Client: Which surface of the target does this nanobody cover? The target is the putative D-alanine-poly(phosphoribitol) ligase, subunit 2, from Nitrospirota.

Target sequence: MRTAQETALAKHITEWVKRGRSTNGVDVPDFSEDTDLIAAGILDSRGFIEMMLEVEQQTGNRIDLNDIDPSEFTTIKGLCRCAMSQASPC

Starting nanobody: QVQLVESGGGLVQAGGSLRLSCAVSGRIFDDDYVGWFRQAPGKEREFVATIGWSDGSTLYADSVKGRFTISRDTAKNMVFLQMNSLKIEDTALYYCAVIGTSLPRLLLRPRFYDYWGQGTQVTVSS

Modelled complex:
Amino acid sequence: MRTAQETALAKHITEWVKRGRSTNGVDVPDFSEDTDLIAAGILDSRGFIEMMLEVEQQTGNRIDLNDIDPSEFTTIKGLCRCAMSQASPC
Amino acid sequence: QVQLVESGGGLVQAGGSLRLSCAVSGRIFDDDYVGWFRQAPGKEREFVATIGWSDGSTLYADSVKGRFTISRDTAKNMVFLQMNSLKIEDTALYYCAVIGTSLPRLLLRPRFYDYWGQGTQVTVSS
Repeated sequence: MRTAQETALAKHITEWVKRGRSTNGVDVPDFSEDTDLIAAGILDSRGFIEMMLEVEQQTGNRIDLNDIDPSEFTTIKGLCRCAMSQASPC
Repeated sequence: QVQLVESGGGLVQAGGSLRLSCAVSGRIFDDDYVGWFRQAPGKEREFVATIGWSDGSTLYADSVKGRFTISRDTAKNMVFLQMNSLKIEDTALYYCAVIGTSLPRLLLRPRFYDYWGQGTQVTVSS
């Protein structure tokens, strides 16, 4: 079950990723919140960390990488769900 | 923007030693790590060892601790893997790769390494 807050966060993060890519003067290829941003080459390792930090800033929640496999959250939808669910198996 | 070329693989008897080299060209940042992964036939690519480019900090897979040593020469843009006491199960295609973070959980994961070499084959015989 997806909350309005989670949906708004995912929209914000999607636009945030698009802004970061478009500042290089190159058209941003289409992607969705379900796209694996690492596997698709949309973000590199540094970009993934920056996205996680943006999610933490927007939610006020810390994402604990030491307890969770970050590769499970390389989609915007998955990362945002993890950050919004304080009781999640995240 | 970064290119990696492995060398030094070959055939060696169990108990023997090999030294792998990784020539790095292009821009390497101070907080990058350069690591070694290996892939045996029918298996997924597996973490072996990684080293911080600037600080020389190392992390090893449990299966190779005490037998393998990673090192780097920043003046020559080289990373090395000294492999001692080789076992038949060390047989694999060995890759070097670069990642732009020092977070330990990401250092173990091949999917987060941004640039990869073509690999060099290591075959350990009985």

Consultant: It covers a patch of helices and loops with hydrophobic side chains among charged ones. In CDR1, D31 and D32 form salt bridges with the target's R46. CDR3 does the rest, with F112 resting against the target's I38, F48, P70, S71 and T74. Numbering is sequential along each chain, not an antibody scheme.

All structures here are modelled, and all outcomes are predicted rather than measured. Each round mutates the parent, meaning the best nanobody so far.

Client: What do D31Q, G100L and R105L do in round 1?

Consultant: They are predicted to diminish binding. In the parent, D31 pairs with target R46, G100 makes a backbone hydrogen bond to target S45, and R105 bonds to the backbone of target N66. The variant cannot be placed reliably, so its contacts are unknown.

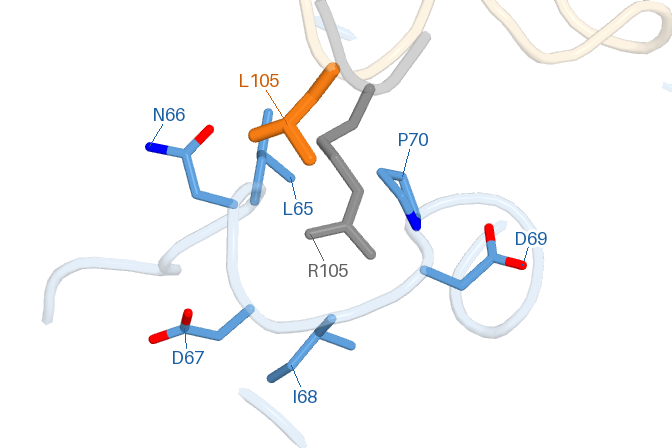
R105L, overlaid on the parent's pose beside target L65 to P70, with the old side chain gray, the new one orange and target residues blue. These views use one predicted model apiece and draw its polar contacts as dashes; a bond that most other predictions lack is treated as absent in the text.

Client: And R105T with D114Q in round 2?

Consultant: Computed binding goes down. The parent's D114 hydrogen-bonds to target S45, and R105 lies along target N66, I68 and P70. Altered side-chain lengths might disturb either site, but there is no dependable structure to check.

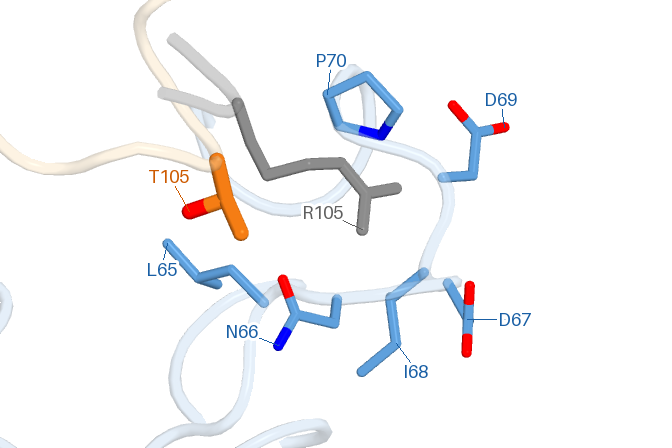
R105T beside target L65 to P70.

Client: How about round 3, G100L and T101F?

Consultant: This variant is predicted to bind worse. The parent's T101 only grazes target S45 and I49. Two bulky groups could crowd the bond between binder position 100 and target S45, though their placement is uncertain.

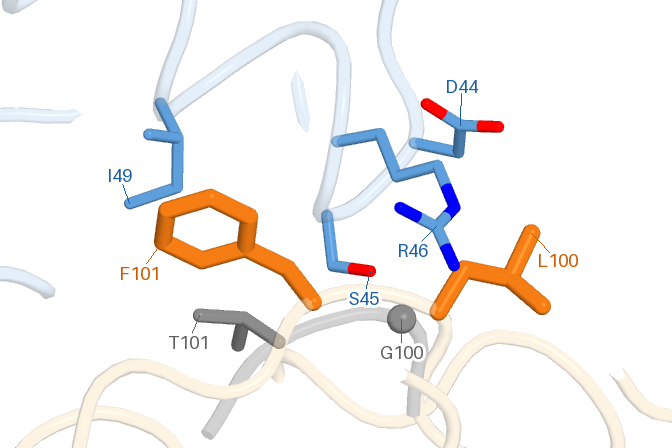
T101F and G100L, overlaid on the parent's pose near target D44, S45, R46 and I49.

Client: Round 4 pairs F29L with G100P. What happens?

Consultant: The modelled interaction gets weaker, so the starting design remains the parent. Its F29 just brushes target R46. Proline restricts the backbone and lacks an amide hydrogen, which may compromise the bond to target S45, but no clear binding geometry emerges.

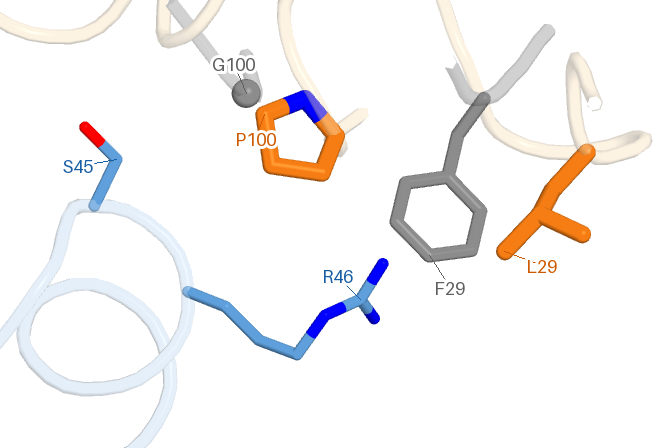
G100P and F29L near target S45 and R46.

Client: What about L103Y and R111K in round 5?

Consultant: They are predicted to boost binding, and both carry forward. Y103 keeps leucine's contact with target I49 but loses L65. K111 preserves the salt bridge to target D36 and hydrogen bonds to S71 and T74, while adding contact with I38. The binder's L106 also gains target F48. Better hydrophobic packing with the charge pair intact may explain the gain, though neither mutation is isolated.

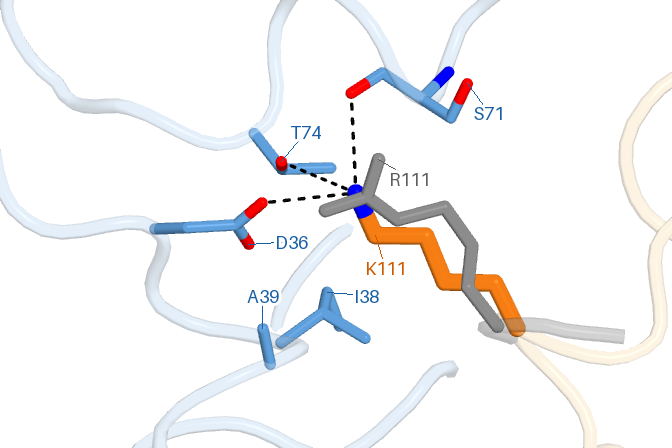
R111K among target D36, I38, A39, S71 and T74.

Client: Round 6 brings Y33S, Y103I and P104T. How does it fare?

Consultant: It is predicted to bind far more weakly. Of these parent residues, only Y103 steadily touches the target, at I49. With no trustworthy arrangement for the variant, the contacts do not explain so large a drop.

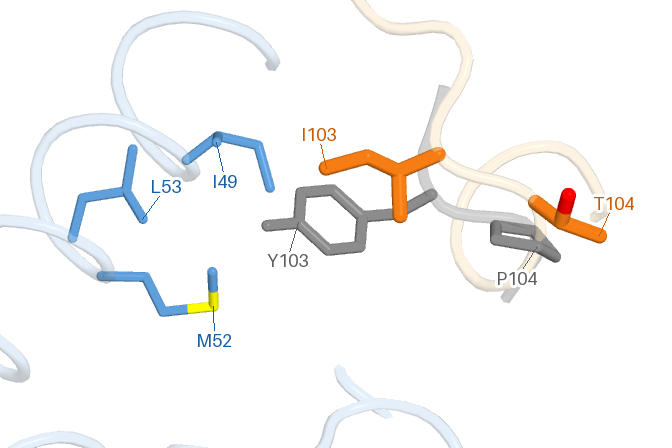
Y103I and P104T, overlaid on the parent's pose near target I49, M52 and L53.

Client: And G100L with D114N in round 7?

Consultant: Computed binding goes down sharply. Both parent residues hydrogen-bond to target S45. Asparagine removes a negative charge near target D44, which sounds helpful, but leucine may crowd the site. The new contacts are unresolved.

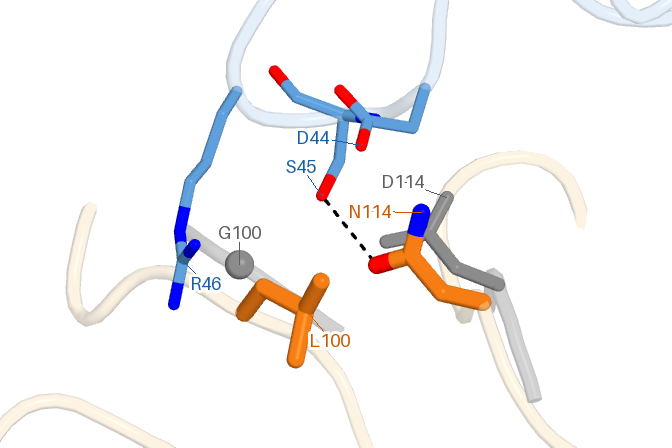
D114N and G100L around target D44, S45 and R46.

Client: What comes of G100S and L106P in round 8?

Consultant: The modelled interaction gets much weaker. The parent's L106 nestles against target F48 and P70. Proline might sacrifice that packing, or even serine might disturb glycine's approach to target S45. The model is too uncertain to distinguish these.

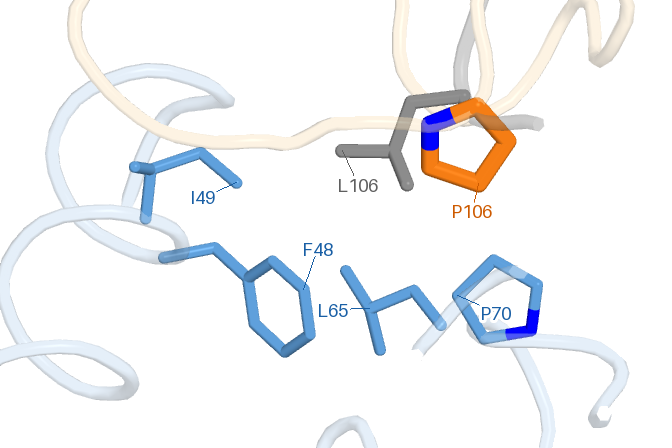
L106P, overlaid on the parent's pose near target F48, I49, L65 and P70.

Client: Do I99L and R105S matter in round 9?

Consultant: They are predicted to diminish binding greatly. In the parent, I99 leans on target S45, while R105 reaches target N66 and P70. Serine may be too short to substitute, although the variant has no settled position.

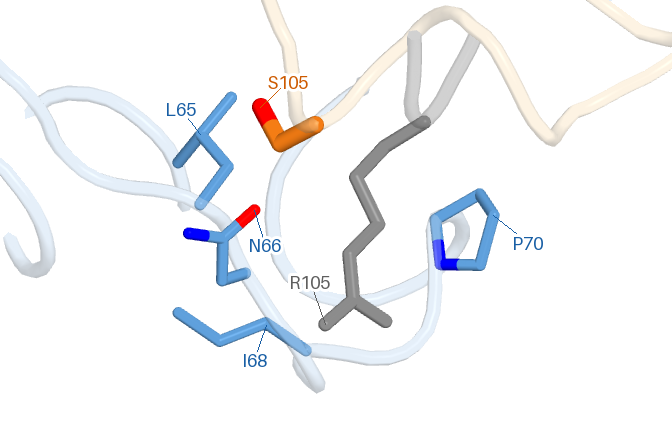
R105S beside target L65, N66, I68 and P70.

Client: Round 10 combines I99V, L106M and D114N. The result?

Consultant: It is predicted to bind more weakly. M106 adds target S45 and I49 to leucine's contacts, and N114 keeps the hydrogen bonds to target S45 without the like charge near D44. The shorter V99, however, scarcely reaches target S45. That loss may matter, but any of the three could be responsible.

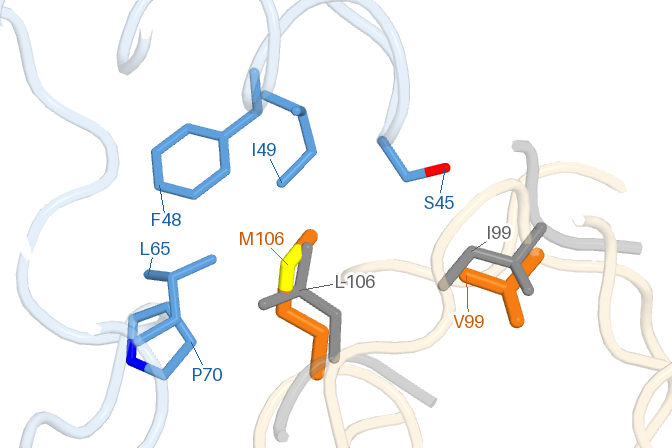
L106M and I99V near target S45, F48, I49, L65 and P70.

Client: What about P104V and R105Q in round 11?

Consultant: Computed binding goes up, making this the new parent. Binder position 104 has no steady contact before or after. Q105 hydrogen-bonds to the backbone of target L65 as well as N66, a job that suits a neutral amide.

Elsewhere, G100 gains a bond to target R46, Y103 bonds to the backbone of target I63, and T101 settles against target I49. Meanwhile L106 loses target P70, R109 its salt bridge to target D69, and K111 its bond to target S71. The two mutations together seem to reseat the loop.

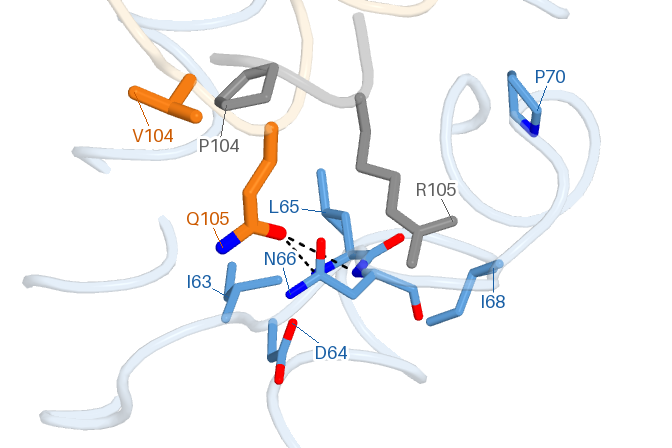
R105Q and P104V near target I63 to N66, I68 and P70.

Client: How do Y103F, Q105H and D114L do in round 12?

Consultant: The variant is predicted to bind far worse. The parent side chains hydrogen-bond to target I63, L65, N66 and S45. Leucine's side chain cannot hydrogen-bond and histidine is shaped unlike glutamine, so lost polar contacts are plausible, but no reliable complex confirms it.

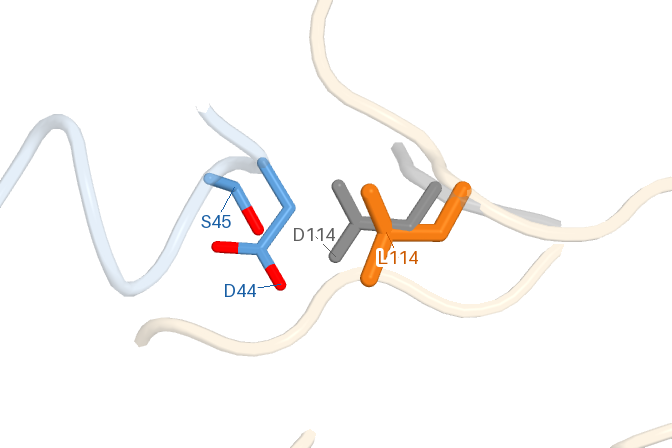
D114L beside target D44 and S45.

Client: And round 13, R109L with D114N?

Consultant: Computed binding goes down steeply. R109 bonds to the backbone of target L65 and I68 and lies against P70 and F73, whereas leucine keeps only P70. N114 retains its bonds to target S45 but packs less. F112 gains target S45, and T101 loses target I49. Losing arginine's reach and hydrogen-bond donors looks the likelier cause, though D114N may contribute.

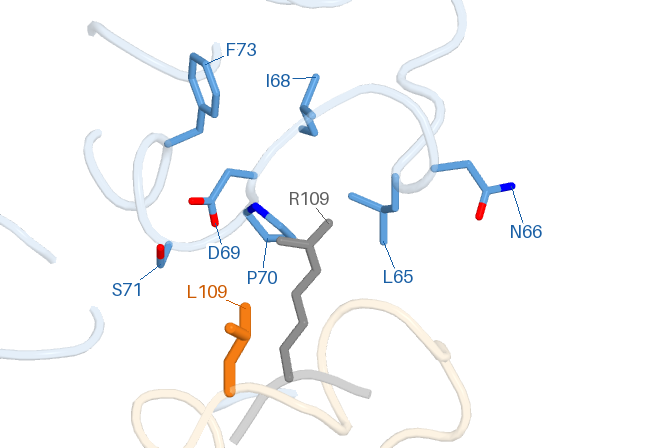
R109L near target L65, I68, D69, P70 and F73.

Client: What do D31I and Y103P give in round 14?

Consultant: A much weaker modelled interaction. Isoleucine cannot form D31's salt bridge with target R46, and proline probably cannot cover target I49 and M52 as Y103 does. Where the variant sits is unclear.

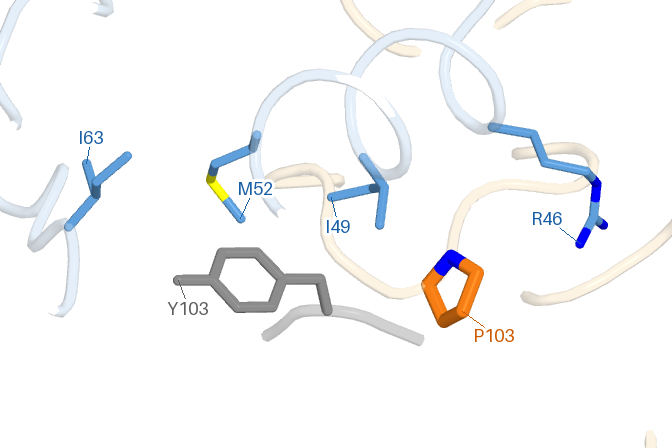
Y103P, overlaid on the parent's pose near target R46, I49, M52 and I63.

Client: And Q105I with D114Y in round 15?

Consultant: These are predicted to diminish binding severely. Isoleucine lacks the amide that suits the backbone of target L65 and N66, and tyrosine may be too large beside target S45. Both are inferences from the parent, since the variant's placement is doubtful.

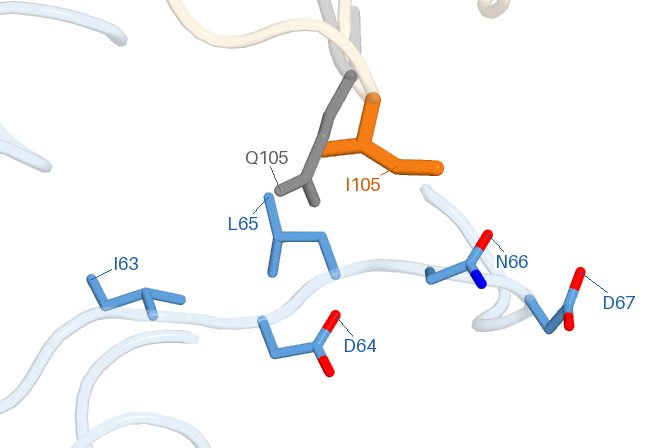
Q105I beside target I63 to D67.

Client: Round 16 has D32G and F112W. What changes?

Consultant: Computed binding goes down. G32 loses the salt bridge to target R46, while W112 trades target F73 for S45 and P70. Other binder contacts shift too: F29 gains target R46, T101 loses I49, Y103 exchanges its I63 bond for contact with L65, and L106 moves from F48 to P70. Either the lost charge or the larger ring could be responsible.

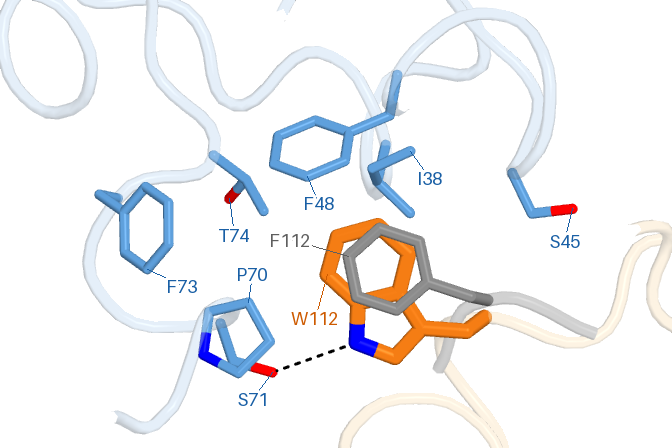
F112W among target I38, S45, F48, P70, F73 and T74.

Client: What about Y33S, Y103F and P110A in round 17?

Consultant: This variant is predicted to bind more tightly and becomes the parent. F103 still covers target I49 and M52 but loses the bond to I63, so tyrosine's hydroxyl appears dispensable. Binder positions 33 and 110 make no steady contact in either form, leaving the gain unexplained. Y33S and Y103F each appeared in a losing combination earlier, so a group's outcome need not apply to each member.

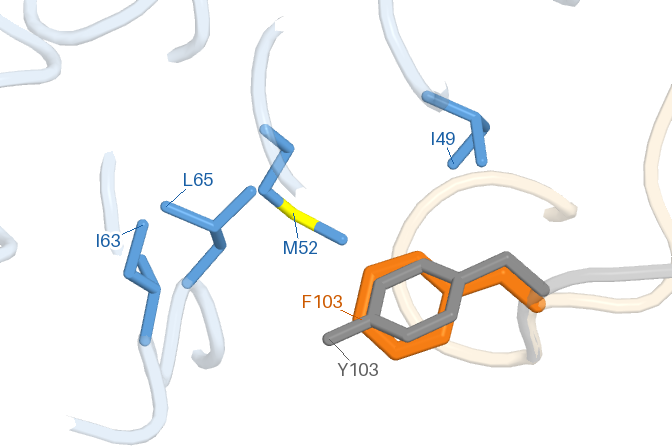
Y103F near target I49, M52, I63 and L65.

Client: And F29L with D32K in round 18?

Consultant: The modelled interaction gets far weaker. F29's light touch and D32's salt bridge with target R46 both disappear, and D114 loses packing against target S45. Lysine may also be repelled by that arginine.

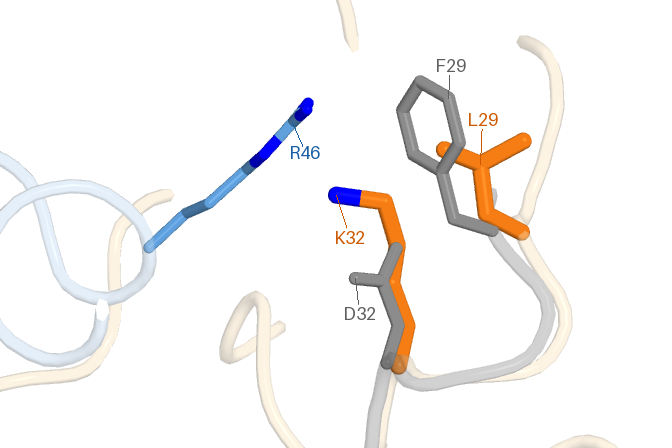
D32K and F29L near target R46.

Client: Which design comes out best overall?

Consultant: The one from round 17, carrying Y33S, L103F, P104V, R105Q, P110A and R111K relative to the start. It is predicted to bind far better than the starting nanobody, with moderate confidence in the modelled interface.

Final sequence: QVQLVESGGGLVQAGGSLRLSCAVSGRIFDDDSVGWFRQAPGKEREFVATIGWSDGSTLYADSVKGRFTISRDTAKNMVFLQMNSLKIEDTALYYCAVIGTSFVQLLLRAKFYDYWGQGTQVTVSS

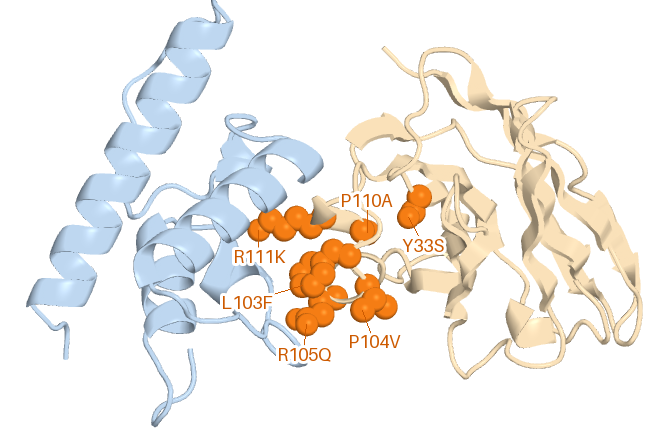
The final complex, with the target pale blue, the binder pale orange and side chains that differ from the start as orange spheres.

Client: So what does this target want from a binder?

Consultant: The predictions favor hydrophobic packing supported by matched charges and hydrogen bonds. For packing, they favor an aromatic ring at binder position 103 over target I49 and M52, L106 against target F48 and I49, and F112 against target I38, F48, F73 and T74. For charge, they favor acidic D31 and D32 facing target R46, and K111 facing target D36. The binder's Q105 and R109 supply hydrogen bonds to the backbone of target L65, N66 and I68, while I99, G100 and D114 surround target S45.

They disfavor prolines at the binder's contact positions 100, 103 and 106, and loss of the CDR1 acids or R109. Every variant replacing G100 or D114 is also predicted to bind worse, despite the like charge between D114 and target D44. Because mutations always come in groups here, each single-position preference remains an inference.